How does a protein grip a small, cysteine-rich surface made mostly of loops, where acidic and basic side chains lie among prolines and exposed backbone? That is the problem posed by U19-ctenitoxin-Pn1a, from the spider family Ctenidae. The binder is a nanobody with three variable loops, CDR1 to CDR3. All structures and binding outcomes here are computed, and none is measured.

Target: QWIPGQSCTNADCGEGQCCTGGSYNRHCQSLSDDGKPCQRPNKYDEYKFGCPCKEGLMCQVINYCQKK

Starting nanobody: QVQLVESGGGLVQAGGSLRLSCAASGFTDDINLLRWYRQAPGKEREWVAAIRWVDDVPYYADSVKGRFTISRDNAKNTVYLQMNSLKPEDTAVYYCNVRSIYDSSSIRSYWGQGTQVTVSA

Here is the predicted structure of the unmutated complex.
């Protein structure tokens, strides 16, 4: 079970989270709300600069979640 | 309709082994991860193991490393959790979870109903 302050793996974050960040700052972070930075989902489930958006939102070209 | 069905649970003595299966069906989008979670009475659900669908890379919680092995039958959408050297602390309901790309922007998670594993001293 992941604990804040420890590095996460791709798999150990909660259902509404993703593992994101750089090599020394990997952490579980909530999926992105409206107006928050995002990264589109990918088949490796690997993220560096945010998380996928919550359902109903779009991760736009400038990498912020917006309503459809 | 998406469906996850766990099987293989049961009663086993400490030191024994069990093999759990999770059959996944009805997925129209790509699966990212298939994960095993467990929940013991009075405790929160905790992550146990996962397999990354694209390349079968396995992941394990520290408490099960070296004892549990996750694997996939590539001909079927079925994932196995081989549990060896079982301890009473492994007693729990084990749940299959799938993390799937839902659209180009979001991820969705799906749960099975669980299978009971009981490890007696």

Numbering runs sequentially along each chain and follows no antibody scheme. Mutations always belong to the binder. Each design is built on, and compared with, the best so far, called the template.

The first design changes asparagine 32 to tyrosine, leucine 33 to asparagine and arginine 52 to phenylalanine. In CDR1, Asn32 hydrogen-bonds to the backbone of target Asn42, and Leu33 grazes target Asn10, Ala11 and Asp45. In CDR2, Arg52 bonds to the target's Tyr44 backbone and salt-bridges Glu46. Does this strengthen, weaken or preserve binding?

Prediction: It weakens binding greatly, and no reliable pose emerges. Phenylalanine cannot replace arginine's polar bonds, although any of the mutations could be responsible.

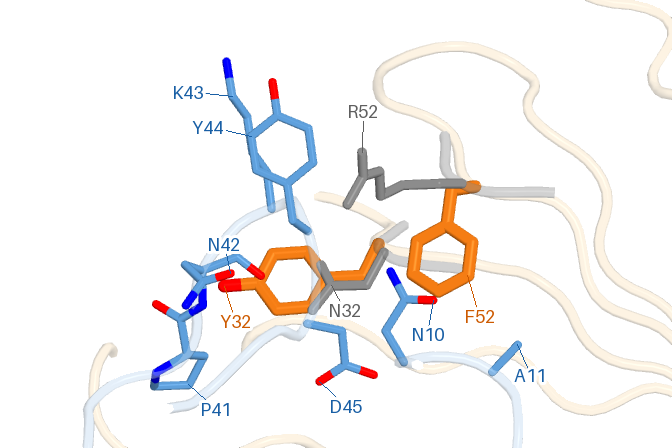
Asparagine 32 to tyrosine and arginine 52 to phenylalanine near target Asn42, Tyr44 and Asp45, with old side chains gray, new ones orange and target residues blue. Dashes in these pictures mark polar contacts in a single prediction; only those that persist from model to model count as bonds in the text.

Arg99 in CDR3 salt-bridges target Asp45 and hydrogen-bonds to the backbone of target Gln17. Would arginine 99 to asparagine be a step backward?

Prediction: Yes, a long one. Asn99 holds no steady contact, and binder Asn32 and Ser109 lose contacts too. Asparagine is probably too short to span both partners, and it offers the aspartate no charge.

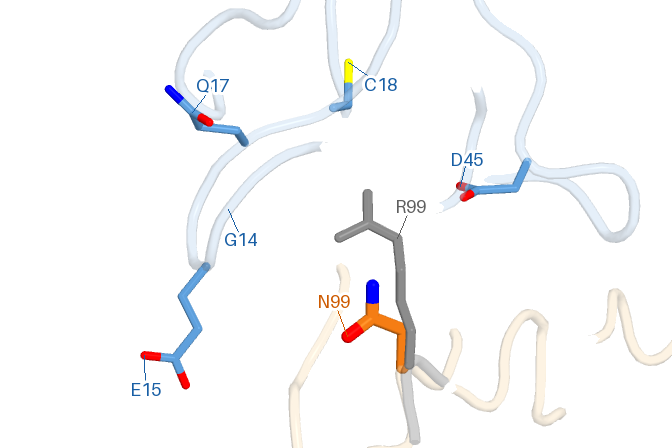
Arginine 99 to asparagine, with target Gln17 and Asp45.

Ser109 in CDR3 rests against target Glu15. Claim: serine 109 to aspartate makes a better binder. Agree or disagree?

Prediction: Agree, it binds better, and this becomes the template. Asp109 still touches Glu15, and neighboring acids hardly explain a gain. The benefit may be indirect: binder Arg99 gains a bond to the target's Gly14 backbone while packing less on Asp45, and binder Asn32 now meets target Lys43.

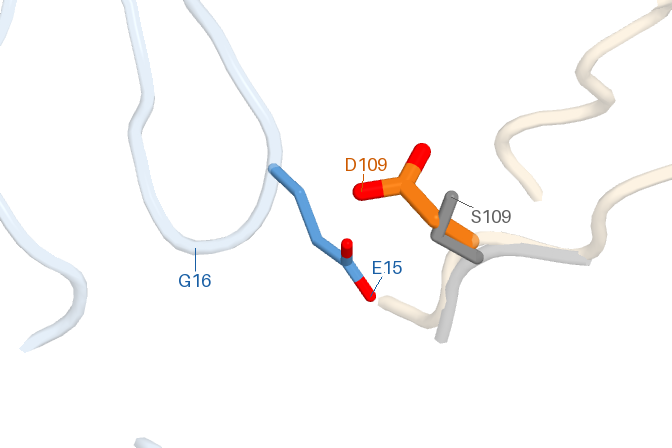
Serine 109 to aspartate, with target Glu15 and Gly16.

In CDR3, Tyr102 lies against target Glu55, Ile107 against Leu31, Pro41 and Pro52, and Asp109 against Glu15. Take tyrosine 102 to glycine, isoleucine 107 to leucine and aspartate 109 to serine. Is the binder stronger or weaker?

Prediction: Much weaker. Gly102 has no steady partner, Leu107 loses target Pro41, and Ser109 only brushes the target. Binder Arg35 also loses its bonds to the target backbone. Undoing the earlier gain probably contributes, but the mutations cannot be separated.

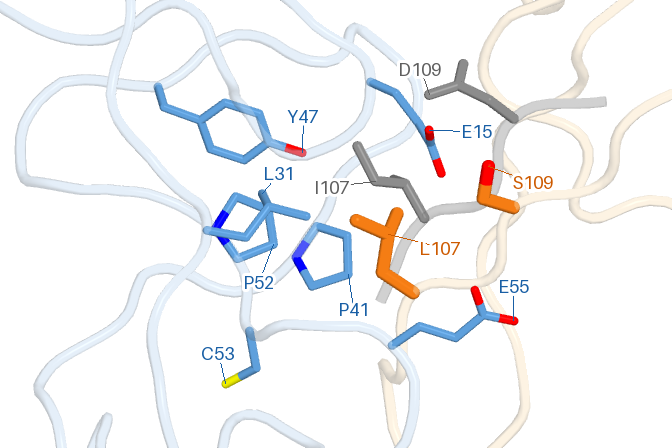
Isoleucine 107 to leucine and aspartate 109 to serine, with target Glu15, Leu31, Pro41 and Pro52.

Next come valine 54 to alanine, isoleucine 101 to tryptophan and serine 105 to threonine. Val54 in CDR2 covers target Lys43 and Tyr44. In CDR3, Ile101 meets target Pro41 and Asn42, while Ser105 nestles against Met58 and Cys59 and bonds to the backbones of Cys53 and Cys59. What is your estimate of the effect?

Prediction: Binding weakens sharply, with no dependable pose. Lost packing at position 54 and crowding at 101 or 105 are all plausible causes.

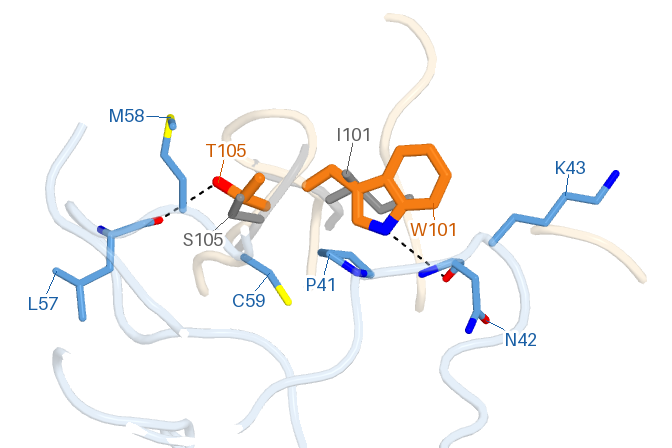
Serine 105 to threonine and isoleucine 101 to tryptophan, with target Pro41, Asn42, Met58 and Cys59.

Ser104 in CDR3 only skims target Arg40 and Pro41. Would serine 104 to asparagine set the binder back?

Prediction: No, it is more like standing still, and the template stays. Asn104 skims the same residues, though binder Ile107 slips off target Pro41. This position probably lies at the rim, with room for either small polar side chain.

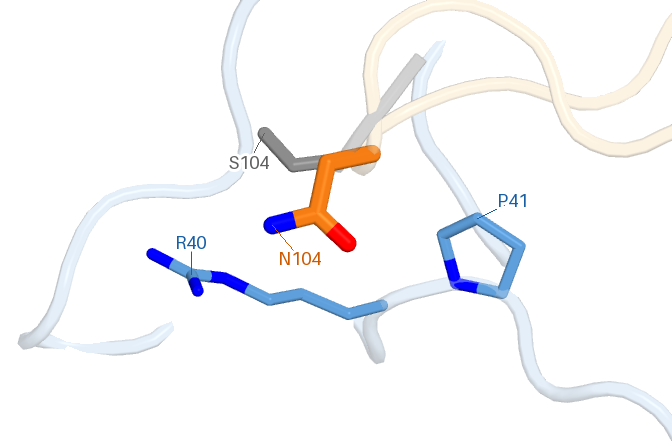
Serine 104 to asparagine, with target Arg40 and Pro41.

Tyr102 packs against target Glu55, Arg108 salt-bridges it, and Ser105 bonds to the target backbone nearby. Claim: tyrosine 102 to histidine, serine 105 to aspartate and arginine 108 to alanine together improve binding. Do you agree?

Prediction: Disagree; it binds far worse, and its placement is uncertain. Removing a positive charge and adding a negative one near Glu55 may be unfavorable, but no single mutation can be blamed.

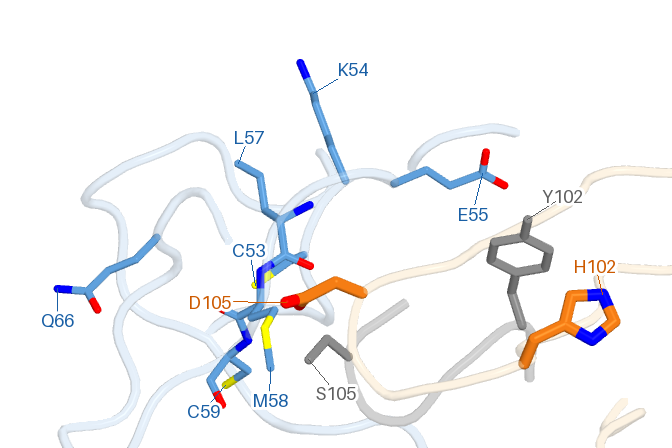
Serine 105 to aspartate and tyrosine 102 to histidine, overlaid on the template's pose, with target Cys53, Glu55 and Cys59.

Leu33 in CDR1 lightly touches target Asn10, Ala11 and Asp45. Does leucine 33 to isoleucine give a stronger binder or a weaker one?

Prediction: A much weaker one. Ile33 packs more firmly on Asn10 and Ala11, yet binder Arg35 loses its bond to the Ala11 backbone. Branching nearer the main chain may displace that target loop, so closer packing could come at a neighbor's expense.

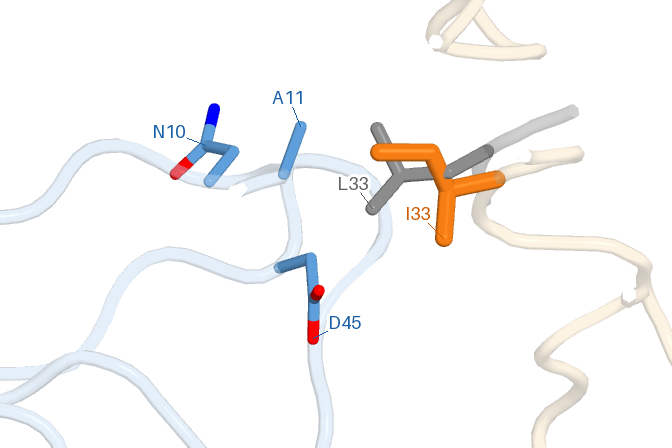
Leucine 33 to isoleucine, with target Asn10, Ala11 and Asp45.

Arg35 in CDR1 hydrogen-bonds to the backbone of target Ala11 and Cys13. Does arginine 35 to histidine strengthen, weaken or preserve binding?

Prediction: It weakens binding severely, leaving no trustworthy pose. Arginine's long arm ends in several hydrogen-bond donors suited to backbone carbonyls, and histidine probably cannot reach as far.

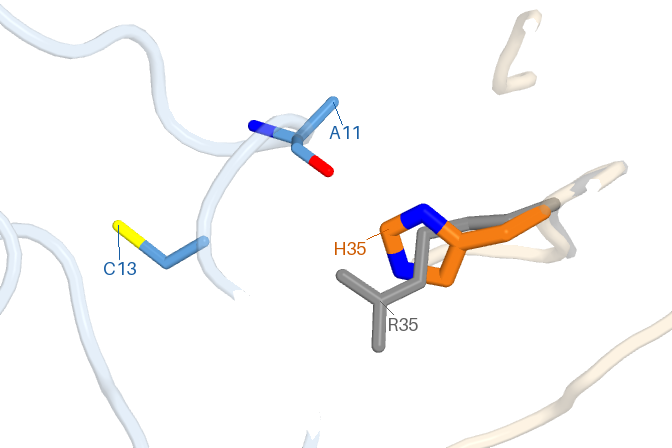
Arginine 35 to histidine, overlaid on the template's pose, with target Ala11 and Cys13.

Consider asparagine 32 to aspartate, leucine 33 to histidine and serine 106 to isoleucine. Asn32 bonds to the target's Asn42 backbone and to Asp45, Leu33 sits lightly beside Ala11, and Ser106 in CDR3 grazes target Pro41 and the stretch from Pro52 to Glu55. Is this a step backward?

Prediction: Yes, binding worsens greatly, and the model settles on no pose. Asp32 would lose a hydrogen-bond donor and face the target's acidic Asp45, though the other mutations may matter as much.

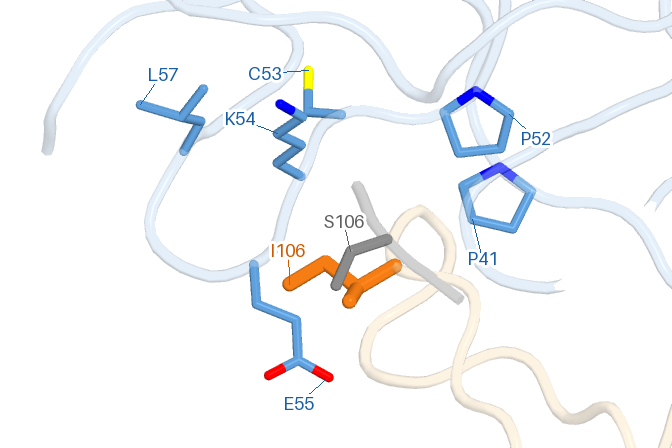
Serine 106 to isoleucine, overlaid on the template's pose, with target Pro41 and Pro52 through Glu55.

Tyr102 lays its ring against target Glu55. Claim: tyrosine 102 to aspartate, on its own, improves on the template. Agree or disagree?

Prediction: Disagree; it binds much worse. Asp102 forms a salt bridge with target Lys68, but binder Arg108 now lies near that like charge, and binder Ser105 loses target Cys53 and Met58. The new pairing seems to pull CDR3 out of place.

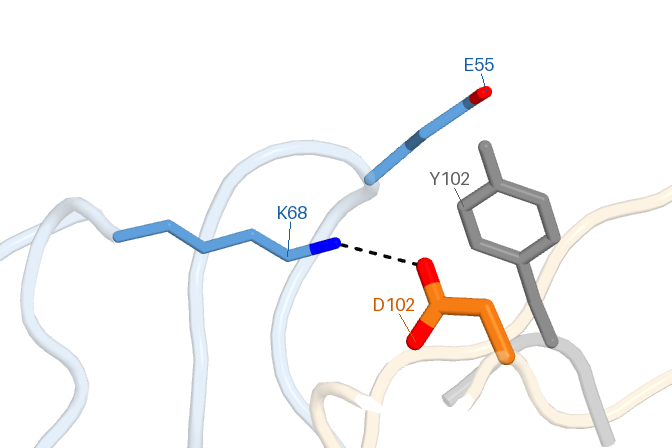
Tyrosine 102 to aspartate, with target Glu55 and Lys68.

Now take asparagine 32 to tyrosine, serine 104 to leucine and arginine 108 to asparagine. Asn32 engages target Asn42, Lys43 and Asp45, Ser104 skims Arg40 and Pro41, and Arg108 pairs with Glu55. Which describes the design better, stronger or weaker?

Prediction: Far weaker, with no convincing pose. A bulky ring at position 32 and the missing charge at 108 are both suspects, and Leu104 cannot be cleared.

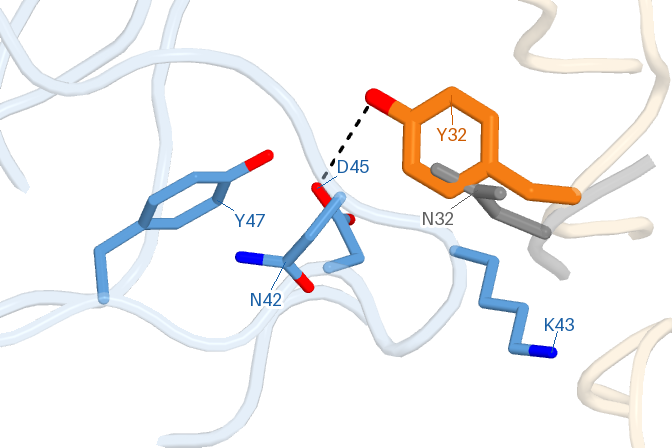
Asparagine 32 to tyrosine, with target Asn42, Lys43 and Asp45.

Asp29 and Asp30 in CDR1 and Pro58 in CDR2 have no steady target partners. How would you estimate the effect of aspartate 29 to phenylalanine, aspartate 30 to glutamate and proline 58 to isoleucine?

Prediction: Binding strengthens, and this becomes the template. Glu30 now packs against target Lys43, while Phe29 and Ile58 still make no steady contact. Glutamate's extra length may help it reach the lysine, but the other mutations could act through loop shape, so the credit stays with the group.

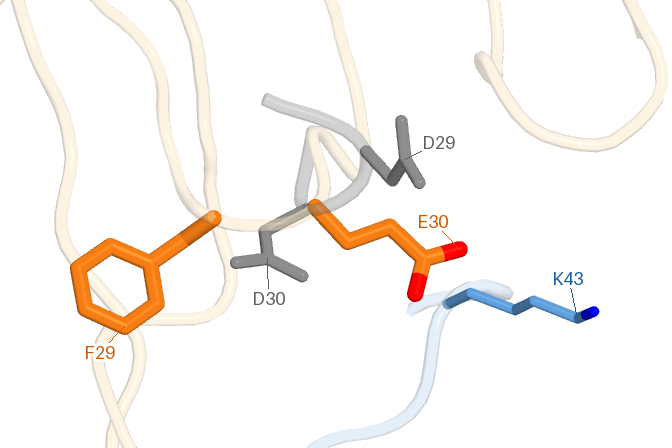
Aspartate 30 to glutamate and aspartate 29 to phenylalanine, with target Lys43.

Tyr102 and Ser106 now both rest on target Glu55, and Ser105 still bonds to the backbones of Cys53 and Cys59. Would tyrosine 102 to phenylalanine, serine 105 to aspartate and serine 106 to tyrosine be a setback?

Prediction: Yes, a large one. Phe102 loses steady contact, and Tyr106 packs against target Lys54 and Glu55. Asp105 keeps target Met58 and salt-bridges Lys68, but the backbone bonds disappear. The new contacts apparently fail to repay the losses, though no mutation is isolated.

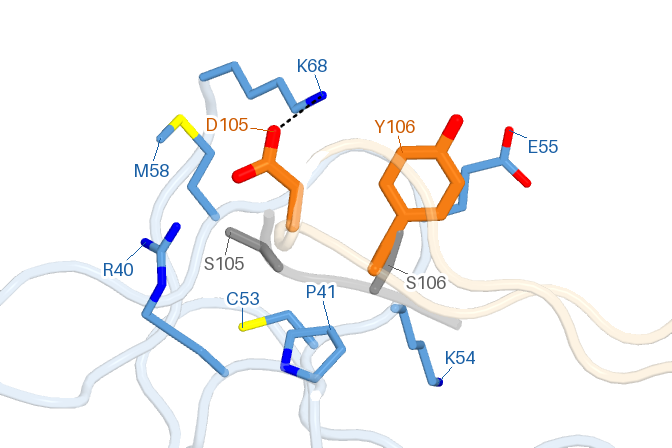
Serine 105 to aspartate and serine 106 to tyrosine, with target Lys54, Glu55, Met58 and Lys68.

Ser105 tucks against target Met58 and Cys59, bonding to Cys59 and, main chain to main chain, to Cys53. Claim: serine 105 to glycine gives a better binder. Do you agree?

Prediction: Disagree; it binds far worse. Gly105 only brushes target Pro41, and binder Tyr102 and Ser106 come away from Glu55. Serine's small size and hydroxyl probably seat the loop together, which also fits the poor predictions for designs carrying threonine or aspartate here.

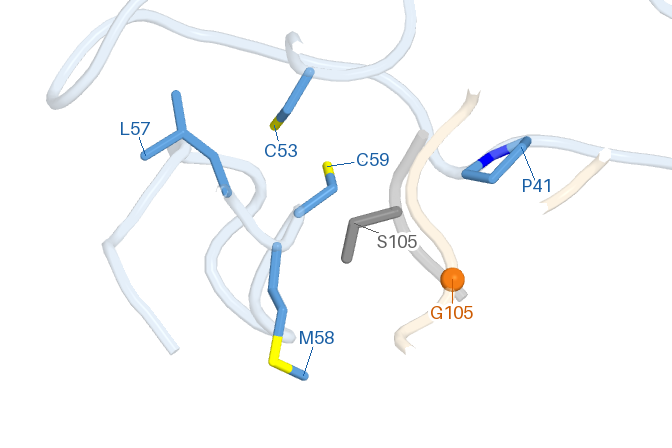
Serine 105 to glycine, with target Pro41, Cys53, Met58 and Cys59.

Arg52, Arg99 and Arg108 salt-bridge target Glu46, Asp45 and Glu55 respectively, and the first two also bond to the target backbone. With arginine 52 to methionine, arginine 99 to lysine and arginine 108 to glycine, is the binder stronger or weaker?

Prediction: Much weaker, with no reliable placement. Methionine and glycine give up the charge, and lysine keeps it with fewer ways to hydrogen-bond. Their separate costs are unknown.

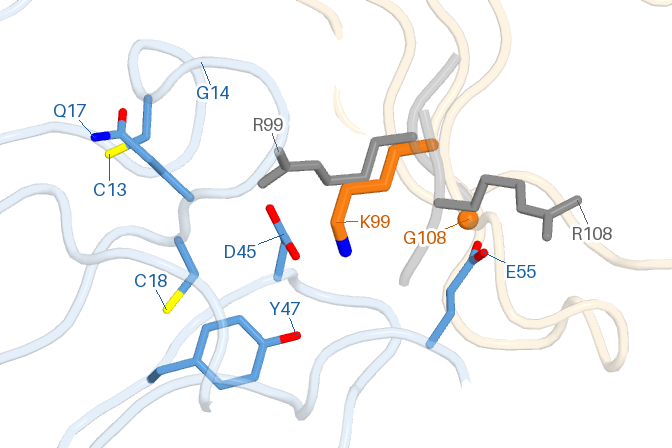
Arginine 99 to lysine and arginine 108 to glycine, overlaid on the template's pose, with target Gly14, Gln17, Asp45 and Glu55.

Arg35 still bonds to the backbone of target Ala11 and Cys13. Does arginine 35 to proline strengthen, weaken or preserve binding?

Prediction: It weakens binding greatly, and the pose is unresolved. Like histidine, proline lacks arginine's reach, and it may also distort the binder's backbone.

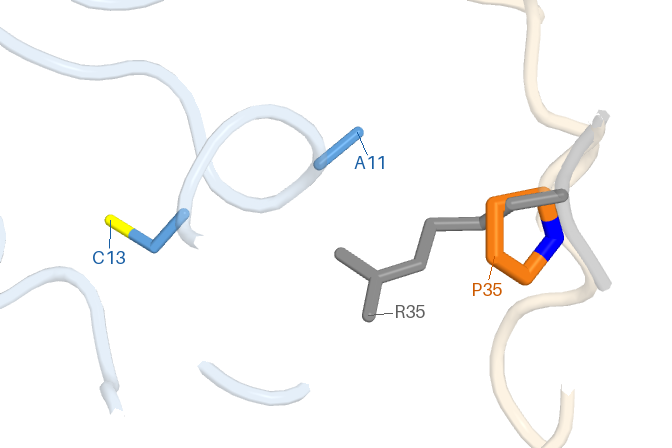
Arginine 35 to proline, overlaid on the template's pose, with target Ala11 and Cys13.

The best design carries serine 109 to aspartate, aspartate 29 to phenylalanine, aspartate 30 to glutamate and proline 58 to isoleucine. It is predicted to bind far better than the starting nanobody, with a confidently modelled interface.

Final nanobody: QVQLVESGGGLVQAGGSLRLSCAASGFTFEINLLRWYRQAPGKEREWVAAIRWVDDVIYYADSVKGRFTISRDNAKNTVYLQMNSLKPEDTAVYYCNVRSIYDSSSIRDYWGQGTQVTVSA

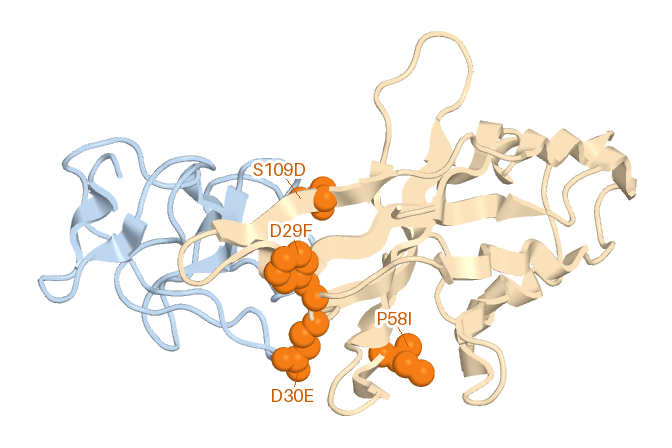
The whole final complex, with the target pale blue, the binder pale orange and side chains that differ from the start as orange spheres.

What, then, does this target want? The predictions favor long, positive hydrogen-bond donors: binder Arg35 for the target's Ala11 and Cys13 backbone, and Arg99 for its Asp45 and its Gly14 and Gln17 backbone. They favor a small hydroxyl side chain at binder position 105, tyrosine at 102 against target Glu55, and leucine over isoleucine at 33. Binder Arg52 and Arg108 pair with target glutamates, Asn32 bonds to the target backbone, and Val54, Ile101 and Ile107 supply nonpolar packing, though these are changed only in combination. In the modelled complex, framework Trp47 and Trp111, with Tyr59, help hold the target's stretch from Thr9 to Glu15.

The predicted gains come from the margins, with aspartate at binder position 109 and the group of Phe29, Glu30 and Ile58. The predictions argue against shortening the arginines, and against buying tighter packing or a salt bridge to target Lys68 at the cost of hydrogen bonds to the target's backbone.